The target is Bacteriocin-protection protein, from bacteria.

Target sequence: MKKRKTLDLQTREQWRAWLGQYHDAETEIWLVFHKRHTGRTSIGYNDAVEEALCFGWIDSIIRRLDDDRYARKFTPRKPDSKWSTANRRRYAVLKARGQLAPPGLKRAPTARSGDAPRPSASAVPRYIERALRSSPSAWKYFEQLAPSYRRMYIAWIDSAKRPETKERRLREALGLLAAGRKLGLK

Starting nanobody, numbered sequentially along the chain: QVQLQESGGGLVQPGGSLRLSCAASGDFSSVYGVGWYRQAPGHQRELVAVKFTGYPPHYTESVKGRFTISRDNARKMVYLQMNSLKPEDTAVYYCNAFLIRRVRGDFEQYNYWGQGTQVTVSS

Predicted starting complex, target first:
Amino acid sequence: MKKRKTLDLQTREQWRAWLGQYHDAETEIWLVFHKRHTGRTSIGYNDAVEEALCFGWIDSIIRRLDDDRYARKFTPRKPDSKWSTANRRRYAVLKARGQLAPPGLKRAPTARSGDAPRPSASAVPRYIERALRSSPSAWKYFEQLAPSYRRMYIAWIDSAKRPETKERRLREALGLLAAGRKLGLK
Amino acid sequence: QVQLQESGGGLVQPGGSLRLSCAASGDFSSVYGVGWYRQAPGHQRELVAVKFTGYPPHYTESVKGRFTISRDNARKMVYLQMNSLKPEDTAVYYCNAFLIRRVRGDFEQYNYWGQGTQVTVSS
Repeated sequence: MKKRKTLDLQTREQWRAWLGQYHDAETEIWLVFHKRHTGRTSIGYNDAVEEALCFGWIDSIIRRLDDDRYARKFTPRKPDSKWSTANRRRYAVLKARGQLAPPGLKRAPTARSGDAPRPSASAVPRYIERALRSSPSAWKYFEQLAPSYRRMYIAWIDSAKRPETKERRLREALGLLAAGRKLGLK
Repeated sequence: QVQLQESGGGLVQPGGSLRLSCAASGDFSSVYGVGWYRQAPGHQRELVAVKFTGYPPHYTESVKGRFTISRDNARKMVYLQMNSLKPEDTAVYYCNAFLIRRVRGDFEQYNYWGQGTQVTVSS
């Protein structure tokens, strides 16, 4: 099995240096992030995404490494890949500031053919919606969350294969939502 | 390999100016990014300024408009012009050269640091 290439960087400038040297020679890299409880310095996630966009790269998968660390995979953006609303906004700001490198300019968001962003996920699965509506306080907070945070809760619950795991995650989600909390990294 | 030596630090009044110099030796032409970091007693080393080949310089917010980084490849020098100095700028300033190389199918990060030069802005 091929070893996962990783970088443990402290600044966005170090990440930009790697991108400048290797964006056209490599097909993936994993950035290491230190979890908040460690007090260790890591590149900020938003900064990492912004620099990646400057070179036509994008984040995708997150993987837990251990109790103290996780990693995010970055890859070149495919020409036909869809753009999230968040990344369209980031790209527009970076372009306006003149921060995009030539490879980032070549991989601009496509024109809005077909136009308005489609809702990113399917509707809330019925079993999740029923559980949320059974707790008025949890439902109220869930409705107030930005769509990305709602999707994180749904994905975390619904991705479990075993019904027992789905139920356990759903109970935890109800508790967090009733307390007005966002889902932490899982 | 790159070796770095800073100079130009010293004691200065608030509002004064200093120019830090960083002389490089060795394989400086392969260095992709250069920078200045600073460390005050009891604090972590923090970024001050960086200059990557082909990109505008970037500065930490507290020094924008006051400090200017530059790089002279012919002389193998990195500079930090510091104007309108404040007591909070008091620190040891380190020159940094940064590159990443592919080694045996993996990546190794190389950070070269100078010994540091003290900048003291009297309060």

All structures and all effects on binding described here are computed predictions, not measurements.

The first variant puts alanine in place of the binder's Gly105 and tryptophan in place of Phe107, both in CDR3. It is inferior to the starting design by the score. Phe107 had nestled among the target's Lys5, Leu7, Trp18, Tyr22, Glu26 and Ile29, while Gly105 only grazed Lys5. The variant cannot be placed reliably on the target. Tryptophan may be too large for that pocket, although neither change is tested alone.

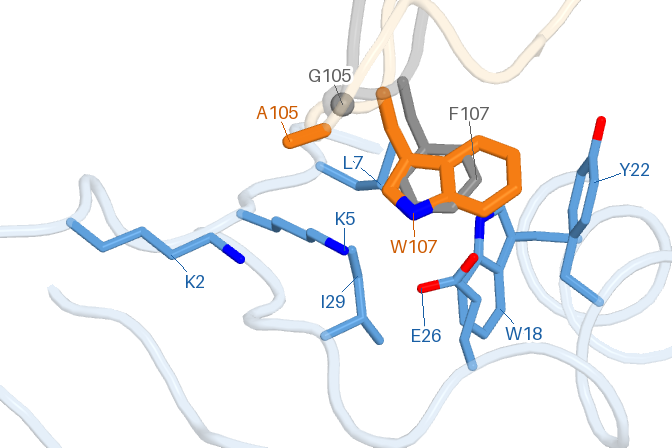
Tryptophan in place of Phe107 and alanine in place of Gly105, with old side chains gray, new ones orange, and target residues, including Leu7, Trp18 and Tyr22, blue. In every panel, a dashed line is a polar contact in that particular model; the description keeps to bonds found in a majority of the models.

With valine in place of Phe98 and tyrosine in place of Arg102, also in CDR3, the predicted effect is negative. In the starting design, Phe98 rests against the target's Gln14 and Ala17, and Arg102 forms a salt bridge with Glu26 and a backbone hydrogen bond to Tyr22. The model finds no dependable arrangement for the variant, so the cost could come from either position.

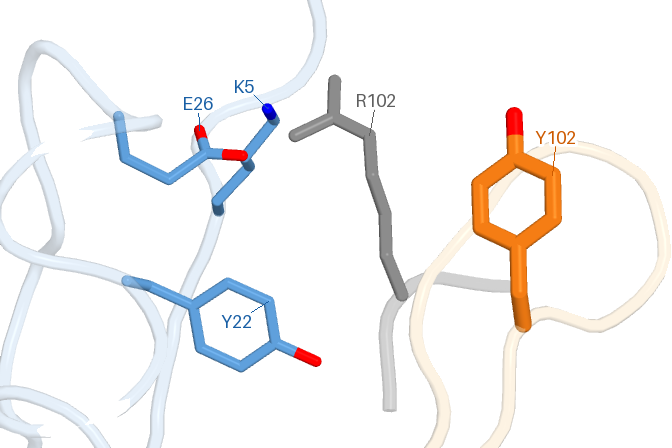
Tyrosine in place of Arg102, superimposed on the earlier design's pose, with target Lys5, Tyr22 and Glu26.

A variant with tryptophan in place of Phe52 in CDR2 and aspartate in place of Gly105 is predicted to bind more tightly, and becomes the running best. Trp52 covers the same helical target residues as phenylalanine did, Glu13, Arg16 and Ala17, and Asp105 still only brushes Lys5. Some contacts disappear, including the salt bridge from binder Asp106 to target Lys3. A broader ring or a negative charge near lysine could help, but the contacts do not clearly explain the gain.

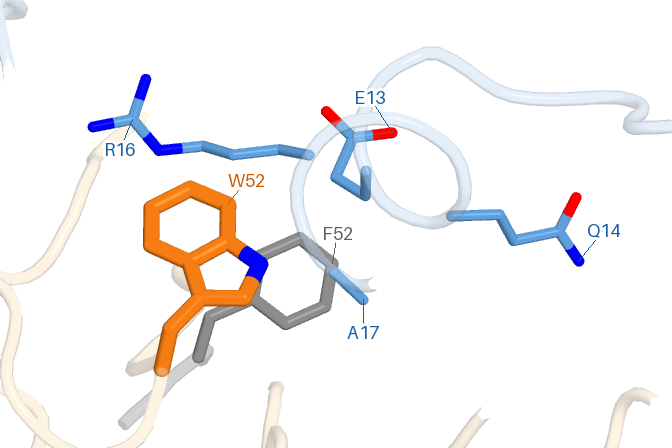
Tryptophan in place of Phe52, with target Glu13, Gln14, Arg16 and Ala17.

On this background, isoleucine in place of Tyr32 in CDR1 together with tryptophan in place of Leu99 in CDR3 is expected to hurt. Ile32 keeps tyrosine's contacts with target Ala17 and Gln21 but misses Gly20. Leu99 had skimmed Gln21, whereas Trp99 finds no lasting partner. The binder's Ile100 and Arg102 also lose their backbone hydrogen bonds to the target, which suggests that CDR3 has shifted.

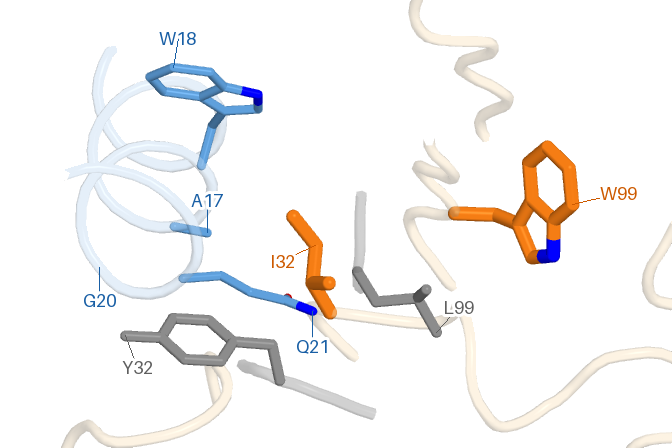
Isoleucine in place of Tyr32 and tryptophan in place of Leu99, with target Ala17, Trp18, Gly20 and Gln21.

Arginine in place of Tyr32, as a single change, makes the design far less likely to bind, by the model. The tyrosine ring lies over target Ala17, Gly20 and Gln21, and with arginine no trustworthy complex emerges. This uncharged stretch of helix probably offers little to repay the partial burial of a positive charge.

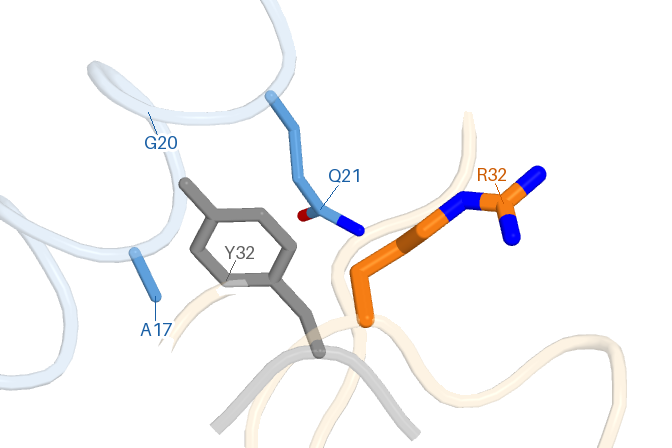
Arginine in place of Tyr32, with target Ala17, Gly20 and Gln21.

Threonine in place of Gly33, in CDR1, has a large positive predicted effect and joins the running best. Glycine made no consistent contact, while threonine lightly meets target Ala17. Elsewhere, binder Phe98 regains its contact with target Gln14, and binder Gln109 leaves target Leu9. So light a touch hardly accounts for the gain. A branched residue may stiffen the backbone or support neighboring side chains in a way glycine cannot.

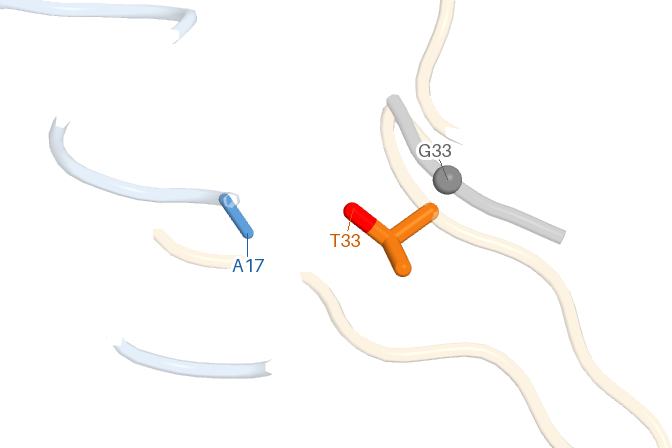
Threonine in place of Gly33, with target Ala17.

Methionine in place of Tyr32, combined with asparagine in place of Asp105, is about level with the running best by the score and is not carried forward. Met32 holds on to target Ala17 and Gln21, and although it loses Gly20, binder Tyr55 now hydrogen-bonds to that residue's backbone. Asn105 stays at the fringe, near target Lys3 and Lys5. A flexible, uncharged side chain appears able to stand in for the ring at position 32.

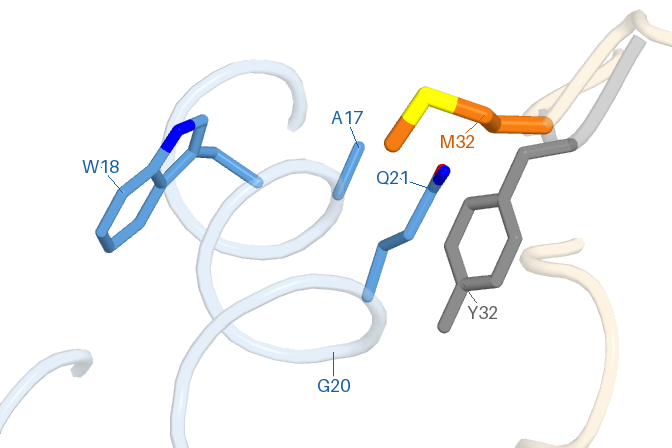
Methionine in place of Tyr32, with target Ala17, Trp18, Gly20 and Gln21.

The next variant has glutamine in place of Phe98 and glycine in place of Arg102, and is predicted to bind much more weakly. It gives up both the ring that lay on target Gln14 and Ala17 and the side chain that reached Tyr22 and Glu26. Its position on the target is too uncertain to read new contacts from. Lost nonpolar packing and a floppier CDR3 are both plausible causes.

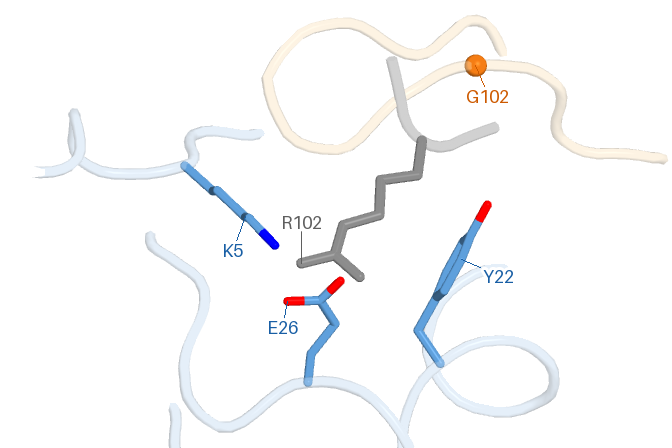
Glycine in place of Arg102, with target Lys5, Tyr22 and Glu26.

Lysine in place of Asp106, in CDR3, is expected neither to help nor to hurt, and the running best stands. The aspartate makes only glancing contact with target Lys5 and Thr6 in this design, and lysine makes no persistent contact at all. That even a charge reversal passes unnoticed suggests a position largely exposed to solvent.

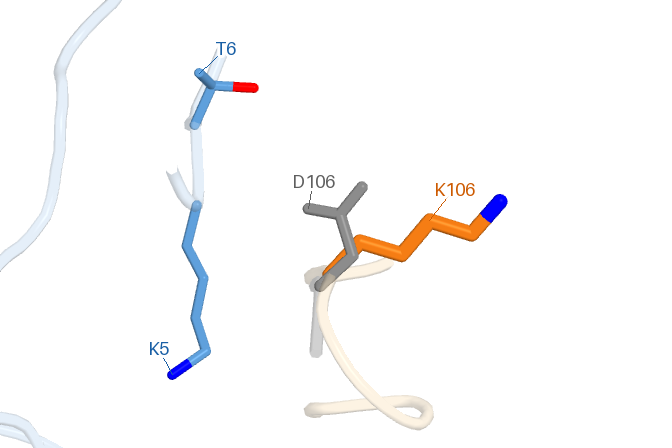
Lysine in place of Asp106, with target Lys5 and Thr6.

With aspartate in place of Tyr55 in CDR2 and asparagine in place of Asp106, the predicted effect is neutral, and neither change is kept. The binder's Tyr55 had leaned on the target's Gly20, Phe55 and Ala101. Aspartate exchanges this packing for a salt bridge with target Arg16, while Asn106 adds a hydrogen bond to the backbone of target Thr6. The new polar contacts may roughly offset the loss of the ring.

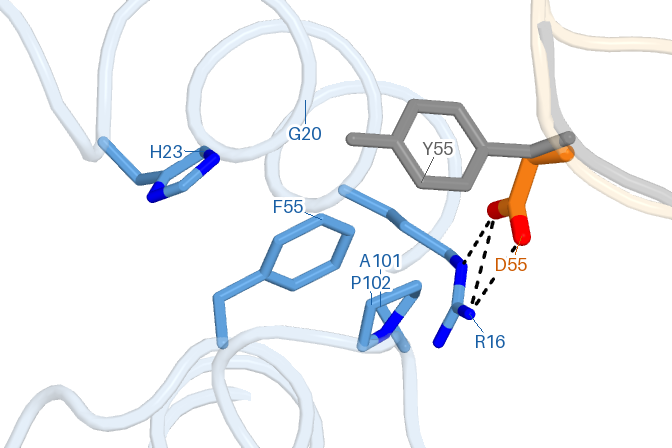
Aspartate in place of Tyr55, with target residues including Arg16, Gly20, Phe55 and Ala101.

A variant carrying valine in place of Thr33 and valine in place of Phe98 is far inferior by the score. Val33 sits more snugly on target Ala17 than threonine did, but Val98 scarcely reaches Ala17 and loses Gln14. Binder Trp52 also comes away from target Glu13 and Ala17, and new contacts elsewhere do not make up for the losses. Every variant lacking Phe98 has fared poorly, which points to that ring, though each includes a second change.

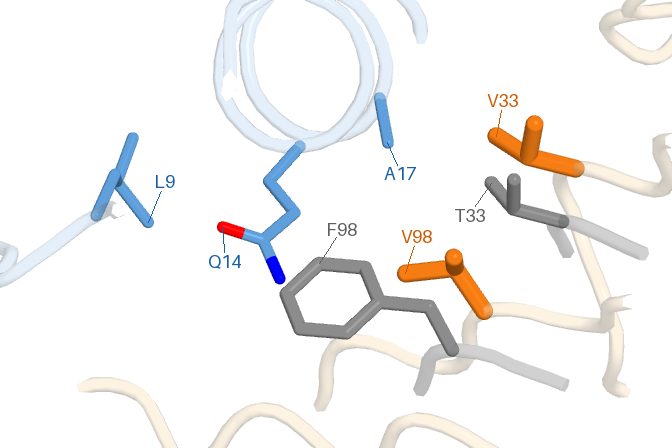
Valine in place of both Phe98 and Thr33, with target Leu9, Gln14 and Ala17.

Glutamine in place of Trp52, along with valine in place of Arg101 in CDR3, leaves the design less likely to bind, by the model. Tryptophan spans target Glu13, Arg16 and Ala17 and hydrogen-bonds to the Glu13 backbone. Glutamine confines both its packing and its hydrogen bond to Arg16. Position 101 is marginal to target Tyr22 before and after, so reduced coverage of the helix is the likelier cause.

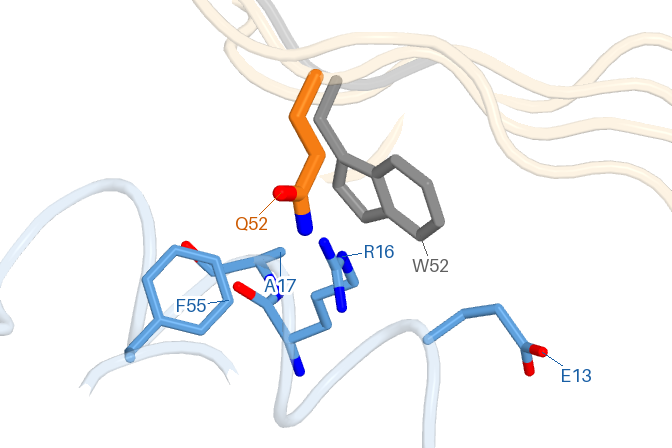
Glutamine in place of Trp52, with target Glu13, Arg16, Ala17 and Phe55.

Glycine in place of Ile100, in CDR3, has a large negative predicted effect. Isoleucine presses against target Leu7 and Trp18, and its backbone hydrogen-bonds to Gln21. Glycine offers only a backbone hydrogen bond, now to Tyr22. Removing the side chain probably leaves a gap over a hydrophobic patch and may loosen the loop, where binder Gln109 also loses its bond to the backbone of target Asp8.

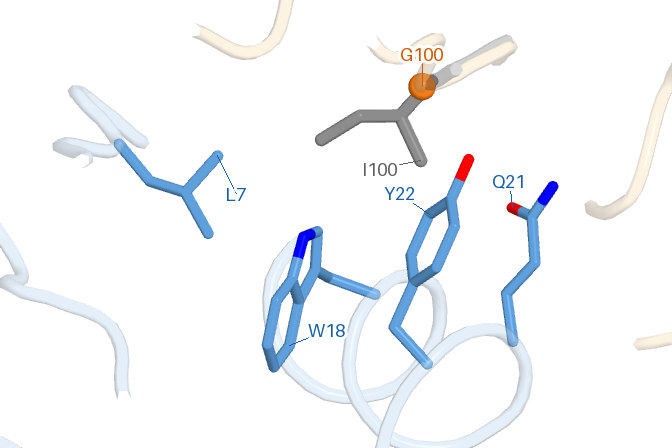
Glycine in place of Ile100, with target Leu7, Trp18, Gln21 and Tyr22.

Asparagine in place of Arg101 gives a design about as likely to bind as the running best, by the model, and is not adopted. Both residues merely brush target Tyr22, so the interface seems to need neither the length nor the charge of this arginine.

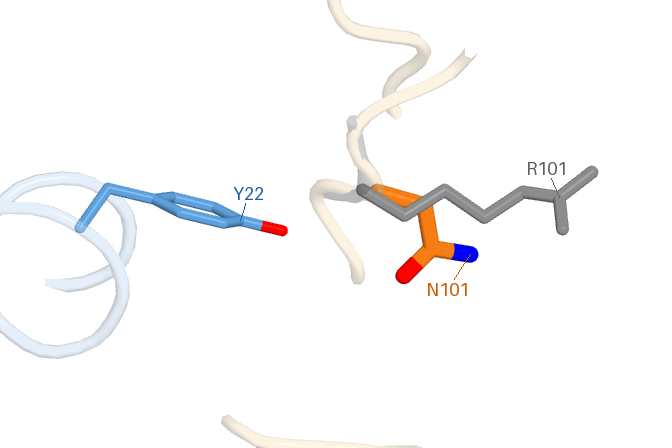
Asparagine in place of Arg101, with target Tyr22.

Proline in place of Arg102 leaves predicted binding essentially unchanged, and arginine is retained. Proline still lies against target Tyr22 but forfeits the backbone hydrogen bond to it and the salt bridge with Glu26. It also removes a positive charge from beside target Lys5, and binder Asp106 gains a bond to the backbone of target Thr6. Less repulsion and a stiffer loop may balance the losses. The result suggests that the missing salt bridge alone does not explain the earlier variants with tyrosine or glycine here.

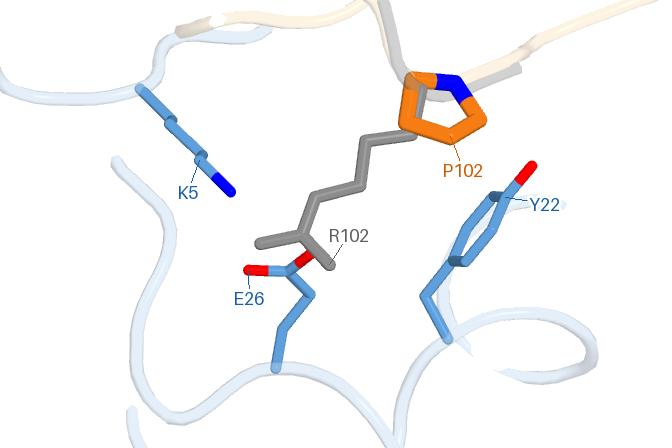
Proline in place of Arg102, with target Lys5, Tyr22 and Glu26.

A variant with arginine in place of His58 in CDR2 and tyrosine in place of Phe107 is superior by the score and becomes the running best. His58 had only grazed target Glu13. Arg58 runs along target Arg16 and forms a salt bridge with Glu51, despite the nearby positive charges of Arg12 and Arg16. Tyr107 keeps phenylalanine's contacts, except with target Lys5, and adds a hydrogen bond to Glu26. Each change supplies a polar interaction, and either or both may account for the gain.

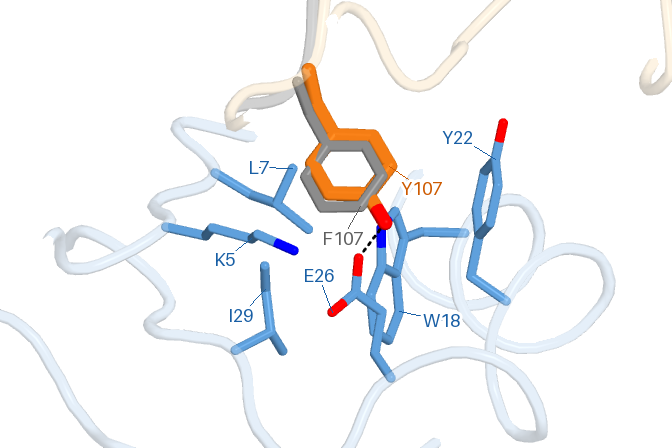
Tyrosine in place of Phe107, with target Lys5, Leu7, Trp18, Tyr22, Glu26 and Ile29.

With glutamine in place of Val50 and glycine in place of Arg58, both in CDR2, the design is predicted to bind more weakly. Gln50 rests on target Glu13 as valine did, but Gly58 loses both the packing against Arg16 and the salt bridge with Glu51. This fits a useful role for Arg58, although a cost from the more polar residue at position 50 cannot be excluded.

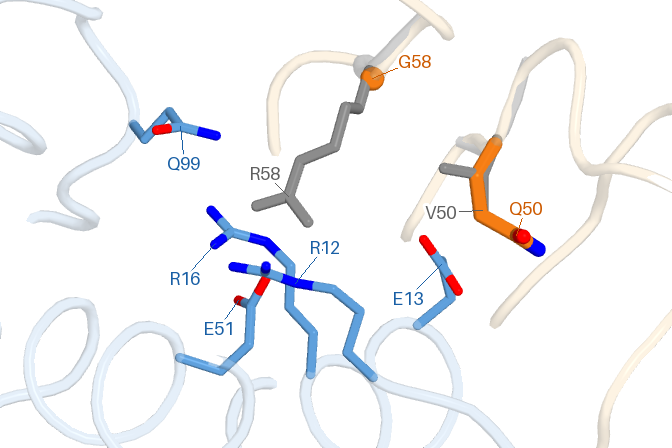
Glycine in place of Arg58 and glutamine in place of Val50, with target Arg12, Glu13, Arg16, Glu51 and Gln99.

The best design overall has threonine in place of Gly33, tryptophan in place of Phe52, arginine in place of His58, aspartate in place of Gly105 and tyrosine in place of Phe107. It is far superior to the starting design by the score, and its interface is modelled with confidence.

Final sequence: QVQLQESGGGLVQPGGSLRLSCAASGDFSSVYTVGWYRQAPGHQRELVAVKWTGYPPRYTESVKGRFTISRDNARKMVYLQMNSLKPEDTAVYYCNAFLIRRVRDDYEQYNYWGQGTQVTVSS

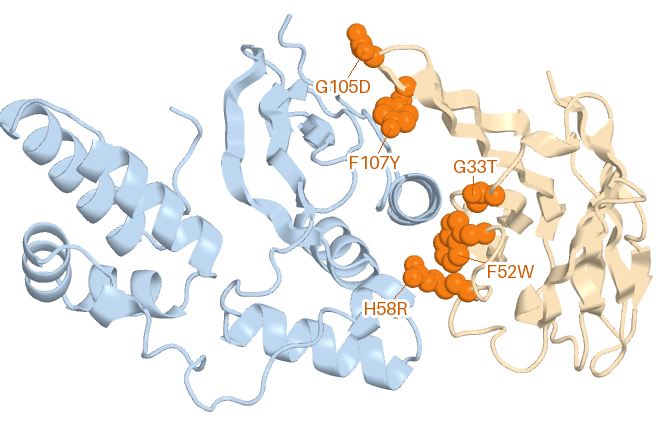
The whole final complex, with the target pale blue, the binder pale orange, and side chains that differ from the start as orange spheres.

The predictions favor a binder that covers the target helix from Glu13 to Tyr22, and the adjoining hydrophobic patch, with aromatic and aliphatic side chains. In CDR3, this means a nonpolar side chain such as Ile100 against target Trp18, probably the Phe98 ring over Gln14 and Ala17, and phenylalanine or tyrosine at 107, with tyrosine able to bond to Glu26. In CDR2, they favor a broad ring at 52 and an arginine at 58 that reaches target Glu51, though both arrive alongside other changes. In CDR1, threonine at 33 gives the clearest single gain, and position 32 suits a sizeable uncharged residue such as tyrosine or methionine.

Binder positions 101, 105 and 106 tolerate the polar changes tried, while aspartate at 55 and proline at 102 trade contacts without evident benefit. The predictions weigh most directly against arginine at 32 and glycine at 33 or 100. On the less certain evidence of paired changes, they also disfavor removing the rings at 52 and 98, stripping the side chain from 58, and enlarging 107 to tryptophan.